# Side-chain swaps in a nanobody directed at an OmpH family protein

The nanobody covers a helical surface of its target, an OmpH family outer membrane protein from Bacteroidota. Aliphatic and aromatic side chains lie among charged and polar ones on this surface, and all three binding loops (CDR1, CDR2 and CDR3) reach it.

Target sequence: MKKLLKVALVALCFLSVGNFAKAQSKIGYINFDGLIGQMPEAKTVKSQLDIYSKQFTDQLAAMQTELQNKGQEFQKTQASMTDAVRSAKQAELQDIQKRMQDYNTNAQQKFEEKSNELIKPLSDKAHTAVEAVAKEKGYTYVVNSAQTQFIVAPVTDDLMEAVKAKLGIK

Starting nanobody: QVKLEESGGGLVQAGGSLRLSCAASGSIFLIEYTGWFRQAPGKEREFVADIERIFGSTYYADSVKGRFTIYRDNYKNTVYLQMNSLKPEDTAVYYCNAYVKALDEDYWGQGTQVTVSS

Co-folded model of the target and the binder:
Amino acid sequence: MKKLLKVALVALCFLSVGNFAKAQSKIGYINFDGLIGQMPEAKTVKSQLDIYSKQFTDQLAAMQTELQNKGQEFQKTQASMTDAVRSAKQAELQDIQKRMQDYNTNAQQKFEEKSNELIKPLSDKAHTAVEAVAKEKGYTYVVNSAQTQFIVAPVTDDLMEAVKAKLGIK
Amino acid sequence: QVKLEESGGGLVQAGGSLRLSCAASGSIFLIEYTGWFRQAPGKEREFVADIERIFGSTYYADSVKGRFTIYRDNYKNTVYLQMNSLKPEDTAVYYCNAYVKALDEDYWGQGTQVTVSS
């Protein structure tokens, strides 16, 4: 009876130790943006964005040329204008400047929207690979180090090489 | 049509830290790389670090790896250079640089002085 109680007490201690070991969290990290940029598909995305942005580059250059030409002509001829013509030409120059700024803002927004659209398939594929590696290596959380400045981050918790291997990169 | 404004330079003792900032304006979606170069007195301008616009890939000169970190804030259109464990050899004028691929042109900031005392 007393020997059986001692064995049961020791067995209970082992069960308690095992339960505490499962409660630990493990945090990994990866430069997720850098990972996506190393994927083979990233070169195609860059080429598509270069082509997409050329329309904006060409239009902004044309608007800047128009502003420069009309501004120089105004400067040369304003003294011979009537007050009404001078005011109309000044308003025209201000309108071109406003349209250029609005166009630049719109072009920037369209570029970001297109960029997100083209990156999404790559991001989804990379996300799946990170999840698989996290499960294989027992990581509870994975932080994107491209968006987080760590004060301390152990090198052994950097998942980049493992995730690149999962994706067949290199 | 890209403008760059640098800040954050100054005097710091060896082993200290500084953070440089480079705010970009204009047609920033045309930029392929934003980064930093430095020029010490009597030396040629040398590459320090850059960051790629689309994917945020970073690249560092060997002389600064592990001590300097380049990163960006897309909300502010600003690129930062965190410089830790500074050495007297890091003393230079630091220039922000932006490369526009469509024009094959580099744009430069005015430069900011970093001085590391021994």

All complex structures are predictions, and every effect on binding is computed from them rather than measured. Residues are numbered sequentially along each chain, not by an antibody scheme.

## 1. Position 57

The first mutant swaps S to T at position 57, where the CDR2 serine only grazes target G34. Predicted binding is essentially unchanged, and the starting design remains the running best. The threonine finds no lasting contact, so its extra methyl group appears to add little.

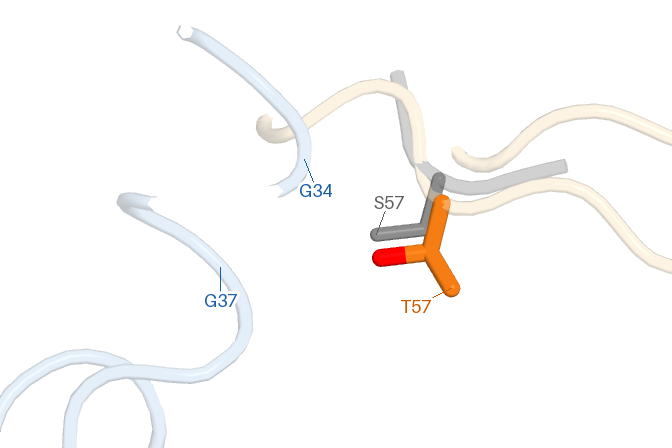
S to T at position 57, with the old side chain gray, the new one orange, and target G34 and G37 blue. Dashes in these pictures mark polar contacts in a single prediction; the text follows the consensus of the predictions, so the two can differ.

## 2. Positions 27, 28, 54 and 55

In CDR1, S to H at position 27 and I to M at position 28 replace residues that hydrogen-bond to target N104 and rest against target Q108, respectively. In CDR2, I to N at position 54 alters a contact with target L49 and F111, while F to Y at position 55 alters a ring lying among target I36, G37, A42, V45, K46 and I119.

The calculation strongly disfavors this mutant, and it is dropped. No reliable binding geometry emerges. Adding polar groups to largely nonpolar contacts may be costly, but no single swap can be blamed.

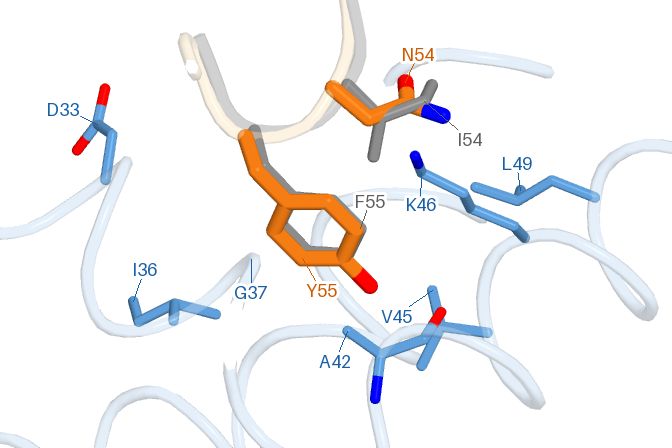
F to Y at position 55 and I to N at position 54, overlaid on the earlier pose near target I36, A42, K46 and L49.

## 3. Position 32

E to N at position 32 replaces a CDR1 glutamate that has no stable partner on the target. The swap is predicted to boost binding and gives a new running best.

The asparagine hydrogen-bonds to target D50, and removing a negative charge near that aspartate plausibly relieves repulsion. Elsewhere, binder L103 meets target T57, while binder G26 loses its backbone hydrogen bond to target N104 and binder E52 its salt bridge to target K46.

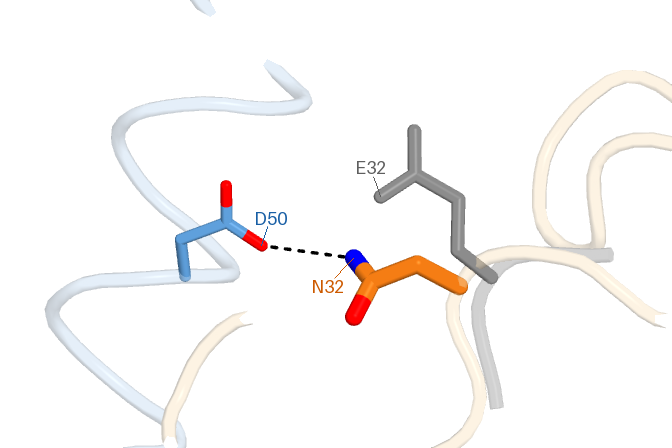
E to N at position 32, beside target D50.

## 4. Position 57

S to L at position 57 changes a serine that makes no consistent contact in the running best. This is expected to help, and the leucine is carried forward. It lies against target G34 and G37. Glycines leave a helix backbone exposed, and leucine probably has the reach to cover it where serine and threonine fall short.

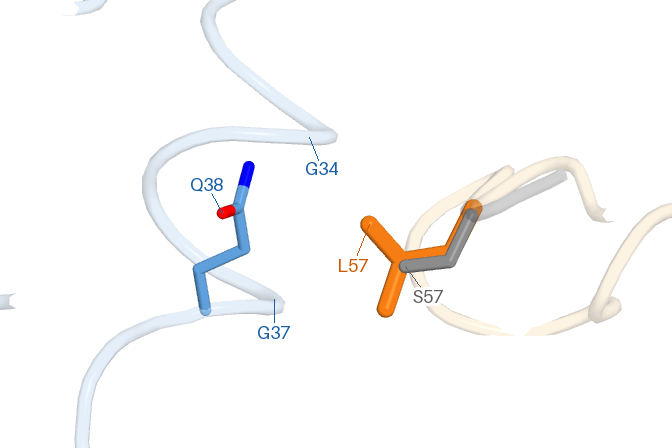
S to L at position 57, with target G34, G37 and Q38.

## 5. Positions 29, 52, 55 and 57

F to W at position 29 enlarges a CDR1 ring seated against target F56, A107, Q108 and F111. It comes with three CDR2 swaps: E to A at position 52, which brushes target K46; F to L at position 55, on the patch around target I36 and A42; and L to I at position 57, over the target glycines.

The combination is predicted to diminish binding sharply and is not kept. The nanobody cannot be placed with confidence. Reshaping both aromatic contacts may spoil the fit, although the four effects cannot be separated.

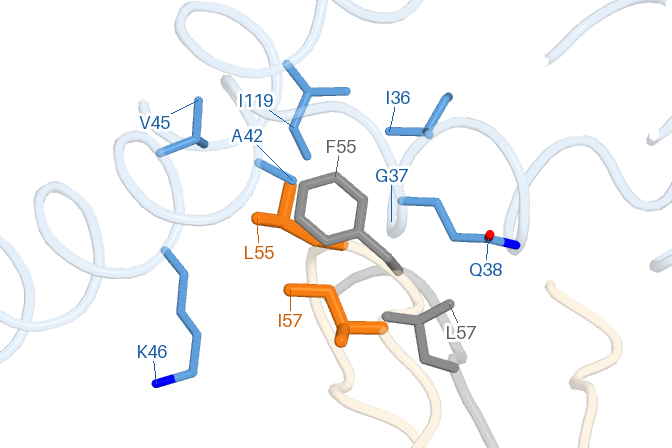
F to L at position 55 and L to I at position 57, with target I36, G37, Q38 and A42.

## 6. Positions 29 and 55

F to V at position 29 removes the ring beside target F56 and F111, and F to M at position 55 removes the one beside target I36 and I119. The pair is expected to hurt greatly, so the running best stands. There is no dependable pose to inspect. Both replacements are hydrophobic, which suggests that at least one site also needs the size or flat shape of phenylalanine.

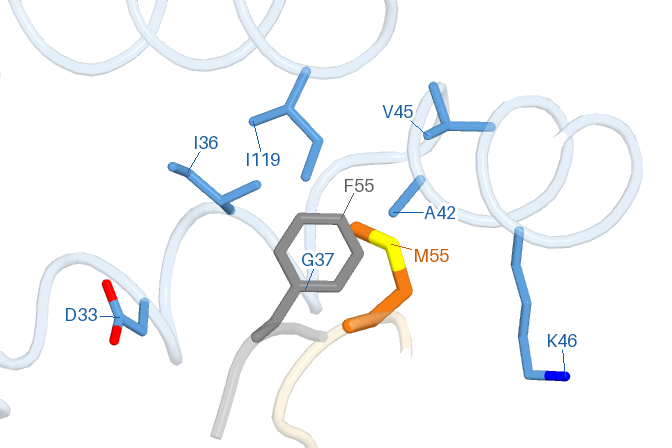
F to M at position 55, among target I36, A42, V45 and I119.

## 7. Positions 29 and 54

This mutant pairs F to Q at position 29, next to target F56 and F111, with I to L at position 54, next to target L49 and F111. It is heavily disfavored by the calculation and set aside. Its placement on the target is uncertain. A polar amide seems a poor substitute for a ring between aromatic neighbors, though this mutant does not isolate that swap.

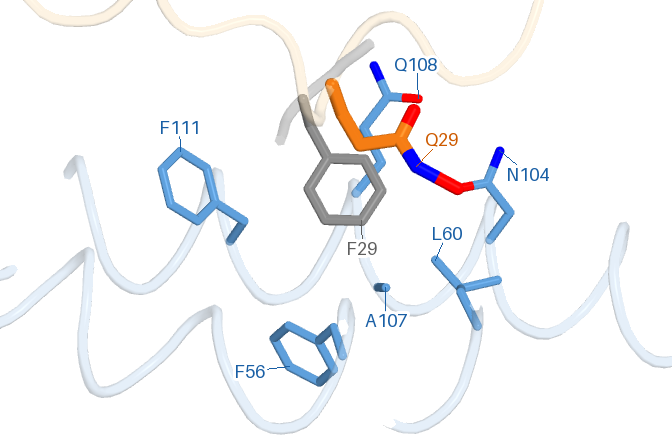
F to Q at position 29, with target F56, A107, Q108 and F111.

## 8. Position 55

F to I at position 55 is made alone, replacing the ring that spans target I36, G37, A42, V45, K46 and I119. It is predicted to diminish binding greatly, and phenylalanine stays.

The isoleucine reaches only target A42 and K46, and the nanobody shifts. Binder S27 and N32 lose their hydrogen bonds and binder L57 leaves target G34, while binder L30 and L103 pick up target L60 and A61, respectively. The ring apparently both fills its patch and holds the other loops in register.

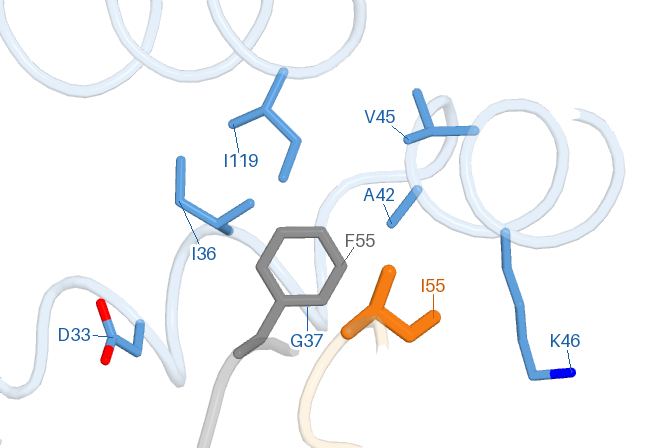
F to I at position 55, with target I36, A42, K46 and I119.

## 9. Positions 54 and 102

I to L at position 54, which touches target L49 and F111, is combined with A to S at position 102, a CDR3 residue against target T57. The calculation favors the pair, which joins the running best.

The leucine keeps target L49 and trades F111 for I119. The serine adds a contact with target K54 and a hydrogen bond to target T57. Either the nonpolar fit or the new hydroxyl could explain the gain. Since leucine is tolerated here, glutamine is the likelier cause of the loss in mutant 7.

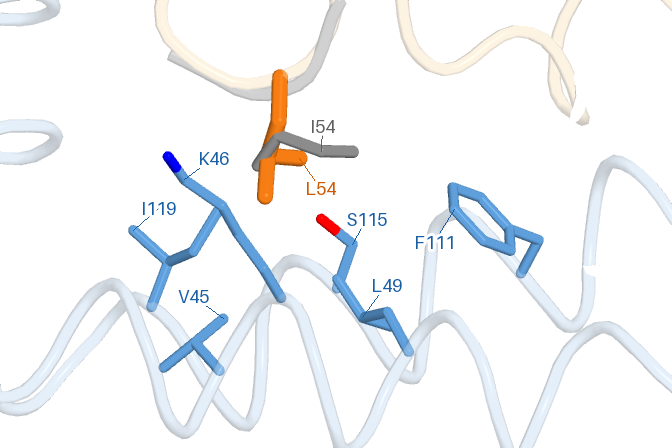
I to L at position 54, with target L49, F111 and I119.

## 10. Position 52

E to D at position 52 shortens an acidic side chain in marginal contact with target K46. The calculation shows no real preference, and the running best is retained. The aspartate forms a salt bridge with that lysine, framework R72 of the binder forms another with target D33, and binder L57 reaches target Q38. These additions may count for little because exposed charges are already well solvated by water.

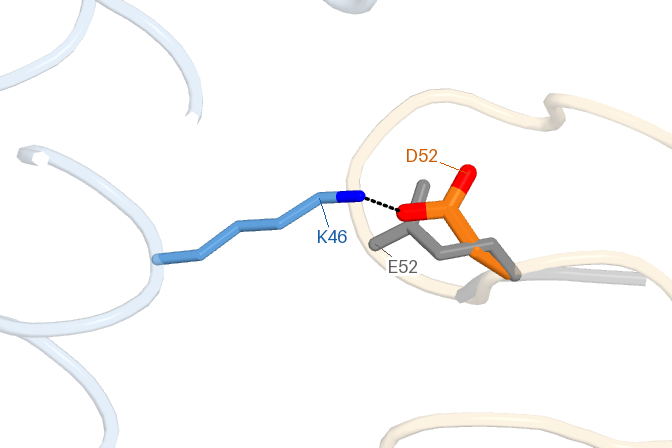
E to D at position 52, beside target K46.

## 11. Position 27

S to G at position 27 removes the side chain of a residue hydrogen-bonded to target N104. The swap is expected to hurt, and serine is kept. Glycine only skims the asparagine, so the missing bond is the likely cause, perhaps along with a looser CDR1.

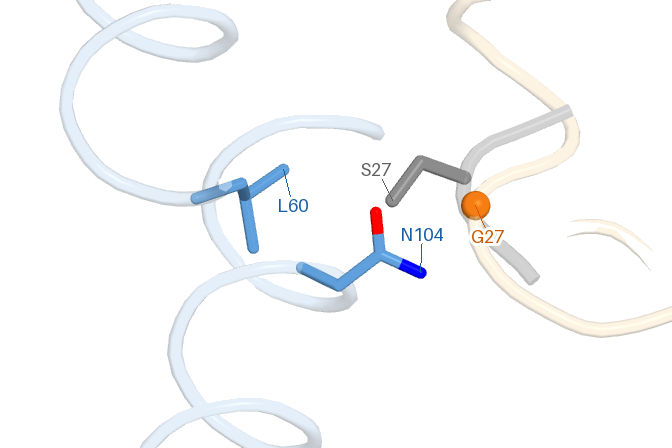
S to G at position 27, with target L60 and N104.

## 12. Position 28

I to T at position 28 changes a residue that by now has no persistent target contact. It is expected neither to help nor to hurt, and is not adopted. The threonine also stays clear of the target, consistent with a position that matters little. Binder S102 loses touch with target K54 at no evident cost.

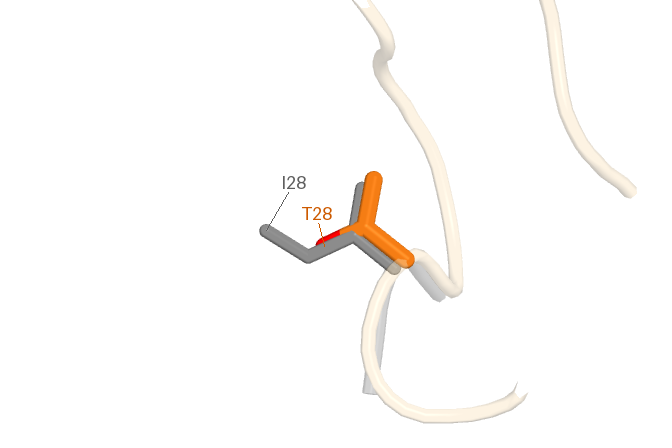
I to T at position 28, with no target residue near enough to draw.

## 13. Positions 28, 52, 53 and 103

I to T at position 28 and R to K at position 53, in CDR2, alter residues without stable target contacts. They accompany E to D at position 52, at the edge of target K46, and L to A at position 103, where CDR3 meets target T57. Together they are predicted to boost binding, and the mutant becomes the running best.

Binder T28 and K53 remain unengaged, D52 forms a salt bridge with target K46, and A103 still touches target T57. Binder S102 moves from target K54 to S53 and now bonds to target T57 through the backbone, while binder K101 loses its salt bridge to target D50. The swaps at 28 and 52 are each neutral alone, so the gain may come from the other two or from the combination.

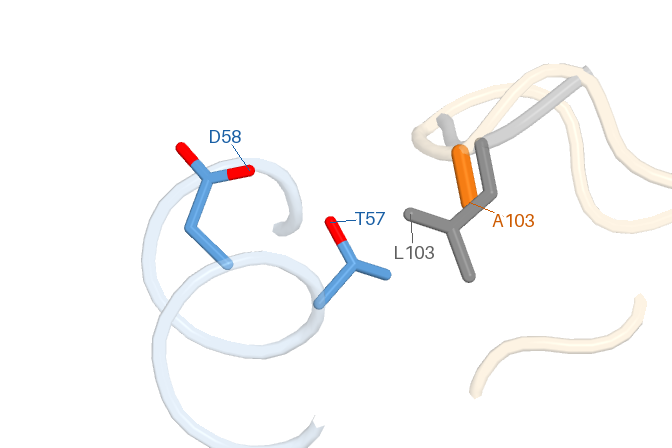
L to A at position 103, with target T57 and D58.

## 14. Positions 27, 29, 55 and 100

S to N at position 27 changes the partner of target N104, and F to Y at position 29 adds a hydroxyl near target F56 and F111. F to S at position 55 strips the ring from a residue that covers the target I36 patch and now shares a backbone hydrogen bond with target G34. V to I at position 100 enlarges a CDR3 residue that lightly touches target T57.

The mutant is strongly disfavored by the calculation and discarded. It yields no trustworthy pose. Loss of the ring at 55 is a plausible cause, given mutant 8, but the other swaps may contribute.

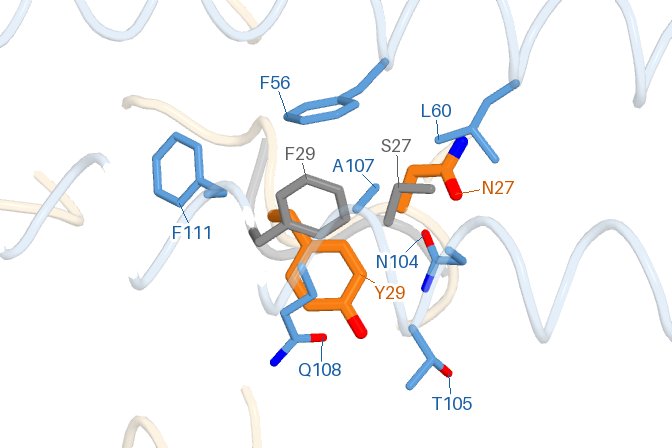
F to Y at position 29 and S to N at position 27, overlaid on the earlier pose near target F56, N104 and F111.

## 15. Position 55

F to I at position 55 is repeated on the current running best, where the ring contacts target I36, G37, A42, K46 and I119. It is expected to hurt severely, and the running best is unchanged.

Isoleucine again holds only target A42 and K46, and the nanobody moves. Binder S27 and N32 lose their hydrogen bonds, and binder L54 parts from target I119. New bonds from binder T28 to target N104 and a contact between binder F29 and target S53 evidently do not compensate.

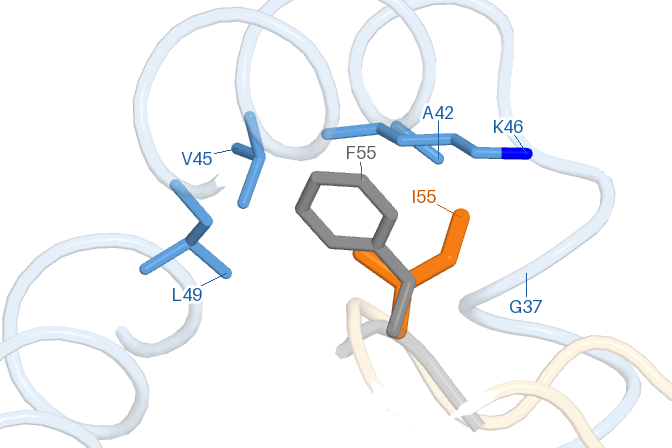
F to I at position 55, with the earlier binder overlaid on the new pose near target A42, V45 and K46.

## The overall best design

Mutant 13 is the overall best and is strongly favored over the start by the calculation. It carries T28, N32, D52, K53, L54, L57, S102 and A103, and its interface is predicted with confidence.

Final nanobody: QVKLEESGGGLVQAGGSLRLSCAASGSTFLINYTGWFRQAPGKEREFVADIDKLFGLTYYADSVKGRFTIYRDNYKNTVYLQMNSLKPEDTAVYYCNAYVKSADEDYWGQGTQVTVSS

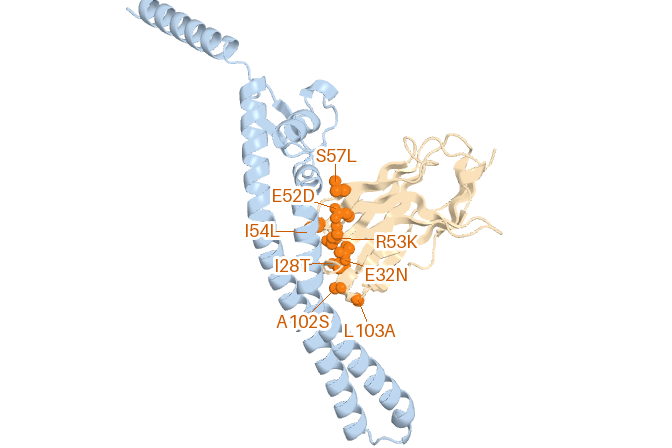
The final complex, with the target pale blue, the binder pale orange and side chains that differ from the start as orange spheres.

## What this target wants from a binder

The predictions favor phenylalanine at binder position 55, on the patch around target I36, A42 and I119, and at position 29, against target F56 and F111. The evidence is direct for 55 but only suggestive for 29, which is never changed alone. Leucine at 57 is favored over the target glycines, and leucine at 54 suits target L49 and I119.

Around these nonpolar contacts, the predictions favor small, neutral hydrogen-bonding residues: serine at 27 for target N104, asparagine at 32 for target D50 and, less certainly, serine at 102 for target T57. Position 28 accepts isoleucine or threonine, and added salt bridges alone bring little. The calculation argues against an acidic residue at 32, glycine at 27 and, most of all, giving up the ring at 55.